Side-chain substitutions in a minibinder against a Lactobacillus phage Cro/CI transcriptional regulator

The target was a phage Cro/CI transcriptional regulator from Lactobacillus, or possibly one domain of it: MYNVFQVVNWLRVRNNADLRIDPNAEELTQMKAMKLLYYIQAASLVFTGKRMFDNDIVAWKYGPVVTEVHNKYKGQRGIVGDIGNDPQALEDYKTLQNDKGVSYILNNIYDIYGHSSAHDLMVQTHSEKPWQDTPQSSVISDQAIKDYYSKVFVVDE

The starting design was a minibinder of 87 residues: MRLTQKEARLAFRRTMFRIFRAVPRGDITSEEYEALRQRADATIRQYFPDGRFPITILYPDYPFPLSEFNEDDRNESDSGPPRKPRR

This is the structural model for those sequences.
């Protein structure tokens, strides 16, 4: 289990690498980061039985949110910034990438969902039971997440 | 091979979830993993060259149109209905 801001830093560094190589890549936004964090947590619950980060995920209008991350980046759209001058982000990326089970989840979730827009990910989370079945502003339970995504990540028709 | 964008989106998803399921079970070699990754990446480059990879192709009846979506929206923090994307 890692601090959620270490996971955010992993996403920031990973997206920065895309921005340097791919002319079509867009800077990671806080809203897109929220959706990626949700799917990362879901994958961790399904494949390891444990949270990736010890934070609740709340059902907001635009989909699942990690409130602590929202509060940190409130008023910002893009969250990547100048990675080359952010030694903490580079260290967090290295730490998570060296953890085989964690880096497996992070890389695959980023590859599956990272090419979609925040709007597209919102649409997808709106179509899925964990968000649908949770009242607005309430916590989406770990059990609801695990039950639904066990079907998604294990069986795909 | 020629796919529609919807078919390409679904093929990409199947490939990525196939990888995601196979690695923990040891059902895939490193060579197979790299081949599947390269196929998935090629699908994106071939069928989504403008960088738009719309999941919304899979949800044609989704009732919340893109024109009302405001990604910079501070309304996500509120306890009530979101404000309109414009004003």
């Amino acid at each position: 289990m890692y601090n959620v801001f270490q996971v955010v830093n992993w996403l920031r560094v990973r997206n920065n690498a895309d921005l340097r190589i791919d002319p079509n890549a867009e800077e990671l936004t806080q809203m897109k980061a929220m959706k990626l964090l949700y799917y990362i947590q879901a994958a961790s619950l399904v494949f390891t039985g444990k949270r990736m980060f010890d934070n609740d995920i709340v059902a907001w209008k635009y989909g699942p949110v990690v409130t602590e991350v929202h509060n940190k980046y409130k008023g910002q759209r893009g969250i990547v910034g100048d990675i080359g001058n952010d030694p903490q982000a580079l260290e967090d990326y290295k730490t998570l990438q060296n953890d085989k089970g964690v880096s497996y989840i992070l890389n695959n979730i980023y590859d599956i969902y990272g090419h979609s827009s925040a709007h597209d990910l919102m649409v997808q989370t709106h179509s899925e039971k964990p968000w649908q079945d949770t009242p607005q502003s309430s916590v989406i339970s770990d059990q609801a997440i695990k039950d639904y995504y066990s079907k998604v990540f294990v069986v795909d028709e | 091979m020629r796919l529609t964008q919807k078919e390409a989106r679904l093929a990409f998803r199947r490939t990525m979830f196939r990888i995601f399921r196979a690695v923990p079970r040891g059902d895939i070699t490193s060579e197979e993993y790299e081949a599947l990754r390269q196929r998935a990446d090629a699908t994106i480059r071939q069928y989504f060259p403008d960088g738009r990879f719309p999941i919304t192709i899979l949800y044609p009846d989704y009732p919340f149109p893109l024109s009302e979506f405001n990604e910079d929206d501070r309304n996500e923090s509120d306890s009530g209905p979101p404000r309109k994307p414009r004003r």

All the structures and outcomes here were predicted by a model, and none was measured.

Let's begin with the site. The binder's first helix laid M16, F17 and F20 against a largely hydrophobic target surface that included F47, Y104, I112 and F153. A long binder loop, from I55 to F69, followed the target's stretch from S116 to S127. The binder's third helix then reached target T29, M31, W60, Y62 and R77. Both chains have a Y62, so keep an eye on which is meant.

Trial 1 made two loop substitutions, G51->L/T56->L. Binder G51 had only grazed target H115, while T56 rested against target V123. The variant ranked lower than the start, and the model could not place it with confidence, leaving no new contacts to interpret. The loop may have needed glycine's flexibility or threonine's small polar side chain, but the two changes could not be separated.

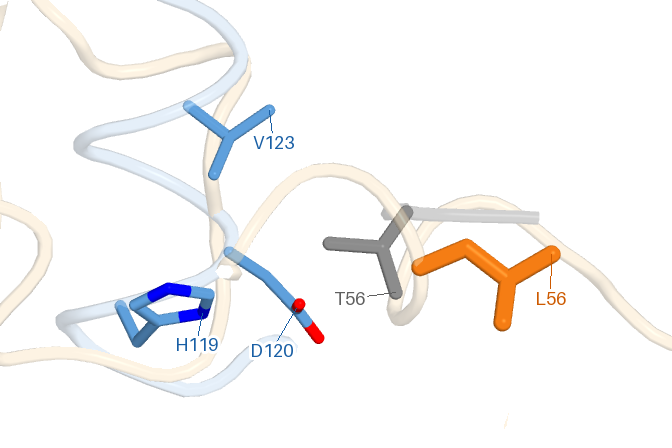
T56->L near target H119, D120 and V123, with the variant laid onto the earlier pose, the old side chain gray, the new one orange and the target's residues blue. Dashes in these pictures mark polar contacts in a single prediction; the text goes by what most predictions agree on, which may be fewer bonds.

Trial 2 went back to the start with L66->E, at a loop leucine that lay against target H119. This design ranked far higher and became the running best. The glutamate kept the H119 contact and added a hydrogen bond to target S117. Elsewhere, binder Y33 and the backbone of D50 gained hydrogen bonds to target N108 and N24, respectively. A polar side chain probably suited this polar patch better than leucine had.

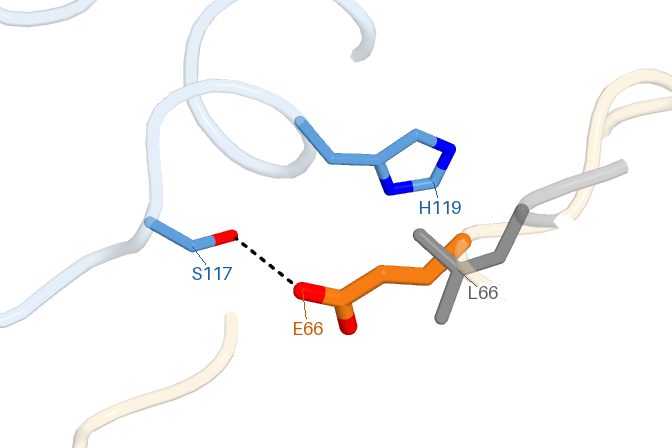
L66->E beside target S117 and H119.

In trial 3 the substitution was D50->G, at the loop residue whose backbone bonded to target N24. The result was a much poorer predicted binder. Glycine hardly reached N24, and binder Y33 lost its hold on target N108. A side chain can matter even to a backbone bond: glycine allows many more conformations, and it may have loosened the loop.

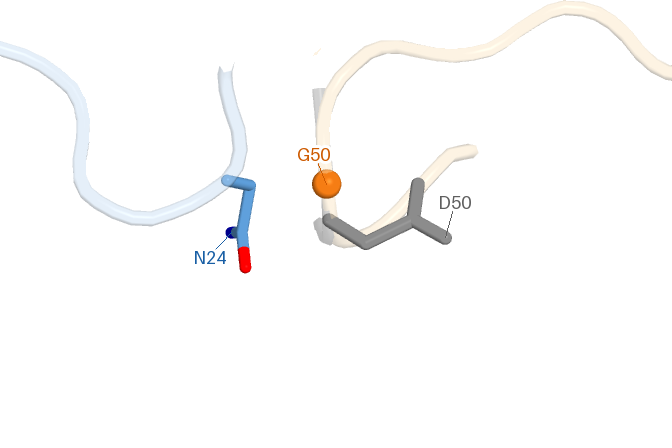
D50->G next to target N24.

Trial 4 tested F69->M. From the binder's loop, this phenylalanine nestled among target M31, Y62, A118, H119 and M122. By the model, the variant was far less likely to bind, and no reliable pose emerged. Methionine is also hydrophobic, so the site probably depended on the broad, rigid shape of the ring.

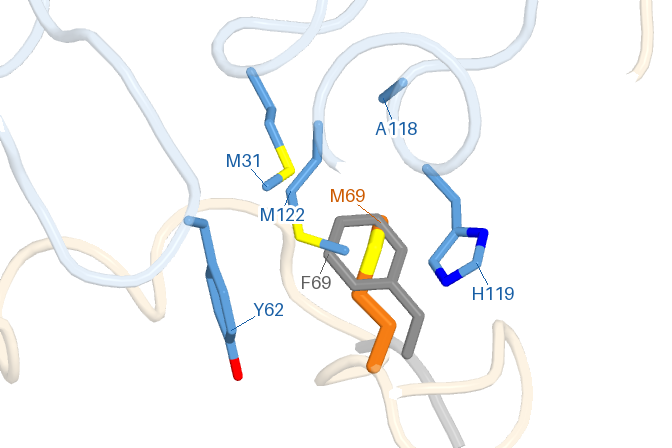
F69->M among target M31, Y62, A118, H119 and M122.

Trial 5 moved to the third helix with E76->Y, where the glutamate made only glancing contact with target W60. It ranked lower than the running best. Yet the tyrosine packed against target M31, Y62, V65 and H70, while far away binder P24 lost contact with target F47. These contacts did not readily explain the result, a reminder that touching more of the target need not help.

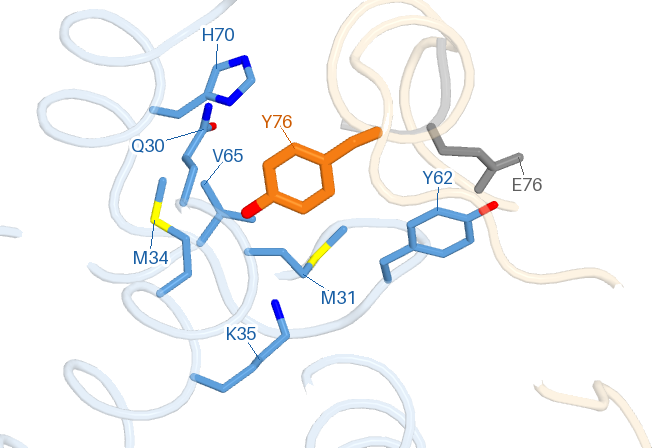
E76->Y with nearby target residues, including M31, Y62, V65 and H70.

Trial 6 combined R9->Y/R74->F. Binder R9, in the first helix, brushed target I112 and S116, and R74, in the third, brushed target G75. The modelled interface improved, and both substitutions were carried forward. Y9 remained peripheral, but F74 settled among target Q30, M31, M34, W60, Y62, V65 and H70, with a backbone hydrogen bond to H70. Methionines and aromatic rings make good company for phenylalanine, so F74 seemed the likelier contributor, although it was never tested alone. Binder Y76 had reached much the same patch, suggesting that the kind of ring, or the position presenting it, mattered.

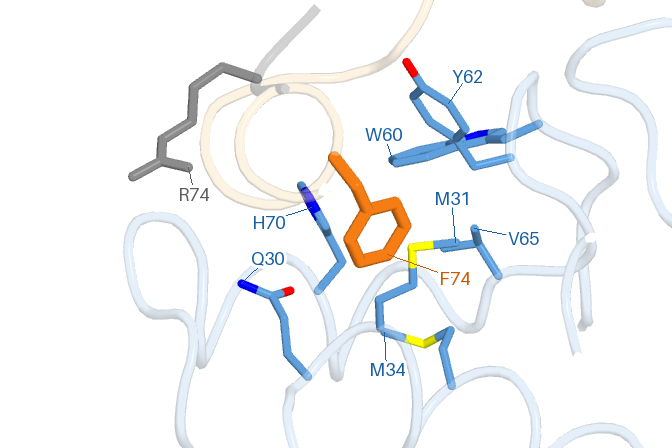
R74->F among target Q30, M31, M34, W60, Y62, V65 and H70, with the old binder laid onto the new pose.

Trial 7 introduced R83->P in the binder's tail, where the arginine had no consistent partner on the target. The ranking hardly moved, and the running best stayed. Proline did lean on target K61, but that contact apparently added little.

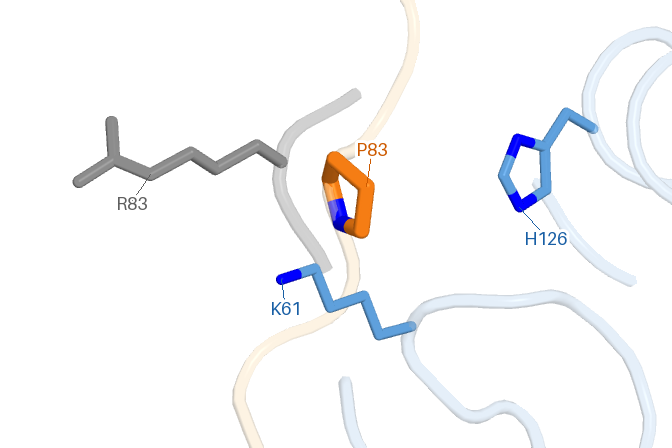
R83->P near target K61 and H126.

Trial 8 paired two loop substitutions, F69->D/S79->I. Binder F69 was then packed against target M31, Y62, H119 and M122, and S79 skimmed target W60. This variant was expected to be a weaker binder. Aspartate made no lasting contact, and isoleucine only grazed target Y62. Given the earlier methionine result, losing the ring was the likely cause, though a share for I79 could not be excluded.

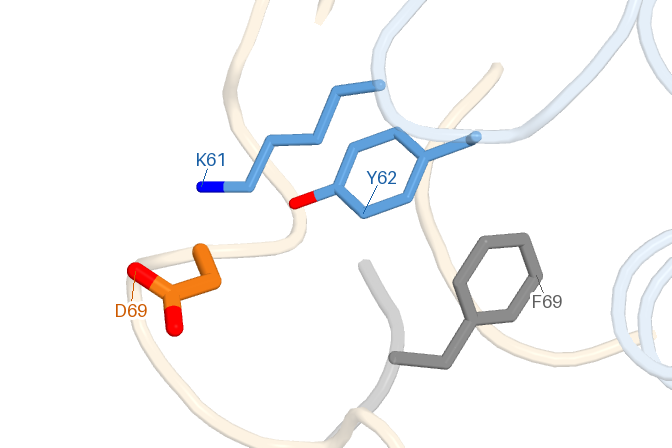
F69->D near target K61 and Y62, with the old binder laid onto the new pose.

Trial 9 reversed a charge with E66->K. The glutamate still lay against target H119, although its bond to target S117 had disappeared in trial 6. The variant ranked about level, so E66 was retained. Lysine touched H119 as well. The earlier gain at this position therefore seemed to reflect polarity more than negative charge or one particular hydrogen bond.

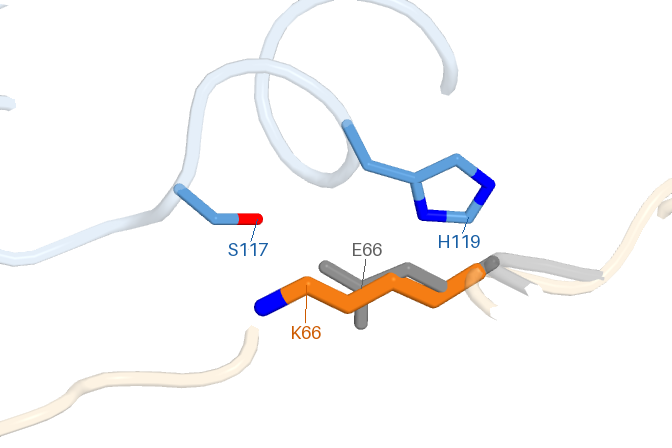
E66->K beside target S117 and H119.

In trial 10, E71->V replaced a third-helix glutamate that hydrogen-bonded to target T29, touched M31 and formed a salt bridge with R77. Predicted binding was essentially unchanged, and the substitution was not kept. Valine held only the M31 contact, while binder F69 shifted toward target K61 and H126. Perhaps the polar bonds had been worth little, as often happens when water competes for them.

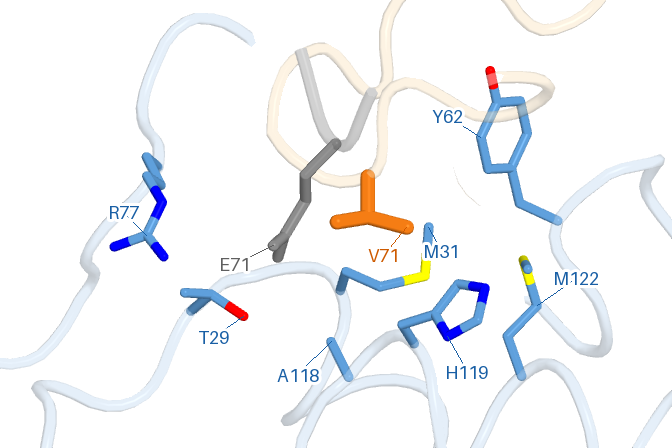
E71->V with surrounding target residues, including T29, M31 and R77.

Trial 11 brought R18->A/K84->F. Binder R18, in the first helix, had no regular target contact, and K84, in the tail, rested on target W131. By the model, this design was about as likely to bind as the running best, which stayed in place. Alanine made no steady contact either, and phenylalanine lay against target K61 and H126. The tail may simply have traded one modest contact for another.

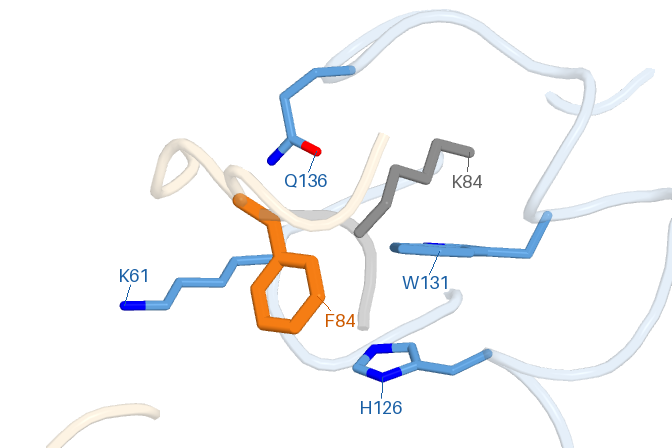
K84->F near target K61, H126, W131 and Q136, with the old binder laid onto the new pose.

Trial 12 made the single substitution P24->L, at a first-helix proline touching target Y104. It gave a better predicted binder and became the running best. Leucine packed against target F47, and contacts shifted along the helix. Binder Y9 bonded to the backbone of target I112, R13 met that same residue, and F12 met target D111, while binder F17 and F20 gave up some contacts. Leucine is both hydrophobic and more comfortable in a helix than proline, and either property could have helped.

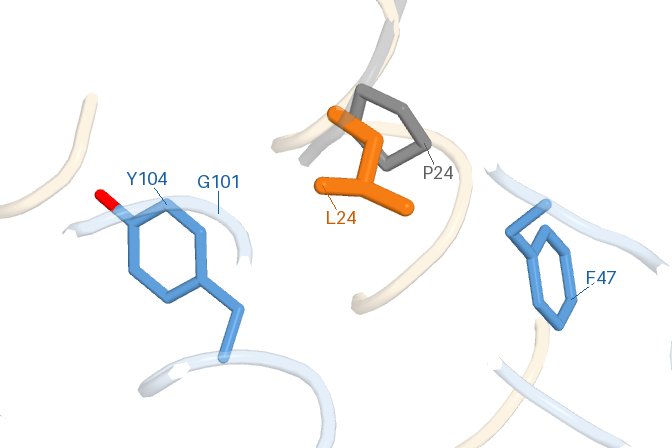
P24->L near target F47, G101 and Y104.

Trial 13 exchanged two arginines, R21->Y/R52->M. Binder R21, in the first helix, touched target F47 and V154 and formed a salt bridge with D156. Binder R52, in the loop, paired with target E26. The modelled interface neither improved nor deteriorated appreciably, and the arginines stayed. Tyrosine kept the F47 contact and methionine found target H115. Either the salt bridges contributed little, or the new packing made up for them.

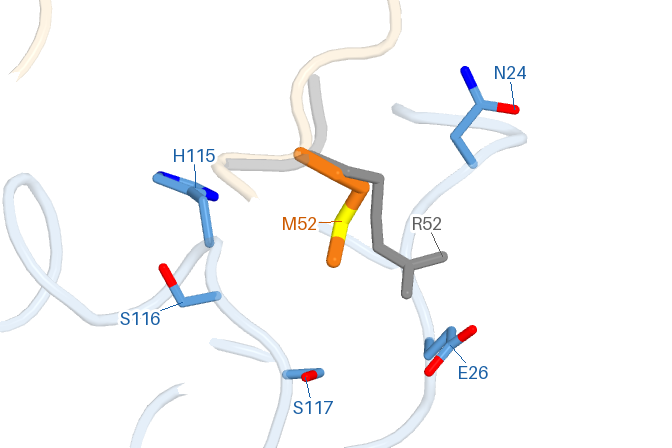
R52->M near target N24, E26, H115, S116 and S117.

Trial 14 tested I55->F, at a loop isoleucine seated against target S116, D120 and Q124. The modelled interface deteriorated sharply. Phenylalanine still touched D120 and Q124 but lost S116. Its binder neighbor T56 also lost a hydrogen bond to target D120 and its packing against D120 and V123. The larger ring probably fitted poorly and displaced this part of the loop.

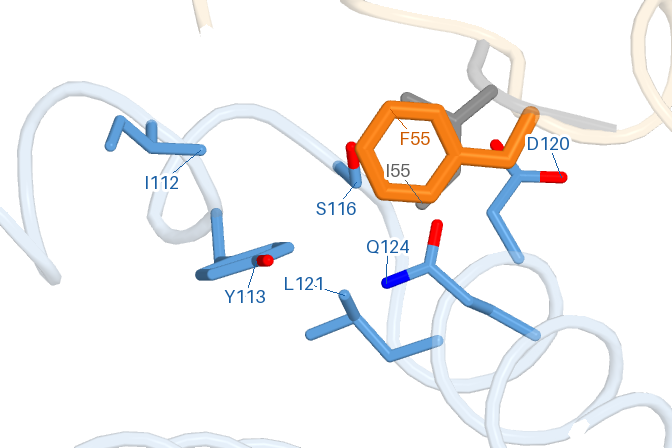
I55->F with nearby target residues, including S116, D120 and Q124.

Trial 15 made N70->S, at a loop asparagine that scarcely met target Y62. It ranked about the same and was not adopted. The serine's backbone hydrogen-bonded to that tyrosine, while binder F69 exchanged target M31 for H126. These small adjustments seemed to have little net effect.

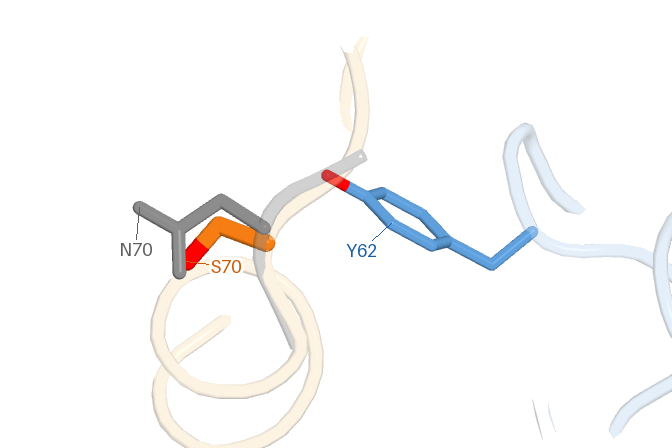
N70->S beside target Y62.

The best design overall was therefore the one from trial 12, which carried R9->Y/P24->L/L66->E/R74->F and ranked far higher than the start, with a confidently predicted interface. Here is its sequence: MRLTQKEAYLAFRRTMFRIFRAVLRGDITSEEYEALRQRADATIRQYFPDGRFPITILYPDYPFPESEFNEDDFNESDSGPPRKPRR

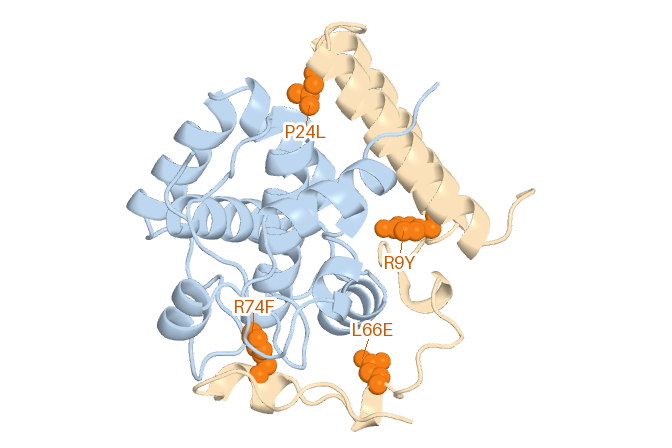
The whole final complex, with the target pale blue, the binder pale orange and the side chains from R9->Y/P24->L/L66->E/R74->F as orange spheres.

So what did this target want from a binder? Along the binder's first helix, the predictions favored hydrophobic side chains facing target F47, Y104 and I112, with leucine preferred over proline at 24. Binder M16, F17 and F20 supplied much of that packing, though they were never varied. Around target M31 and Y62, the predictions favored phenylalanine at binder position 69, and probably at 74, which arrived together with Y9. In the binder's loop they favored isoleucine at 55, aspartate at 50, and a long polar residue of either charge at 66.

The changes to avoid, by the model, were removing the ring at 69, placing a bulky ring at 55, and introducing glycine at 50, tyrosine at 76, or leucines at 51 and 56 together. The tail substitutions made little predicted difference, and neither did replacing the salt-bridging residues at binder positions 21, 52 and 71. Above all, the predictions favored well-fitted hydrophobic side chains at both ends of the site, joined by a loop that stayed close to the target.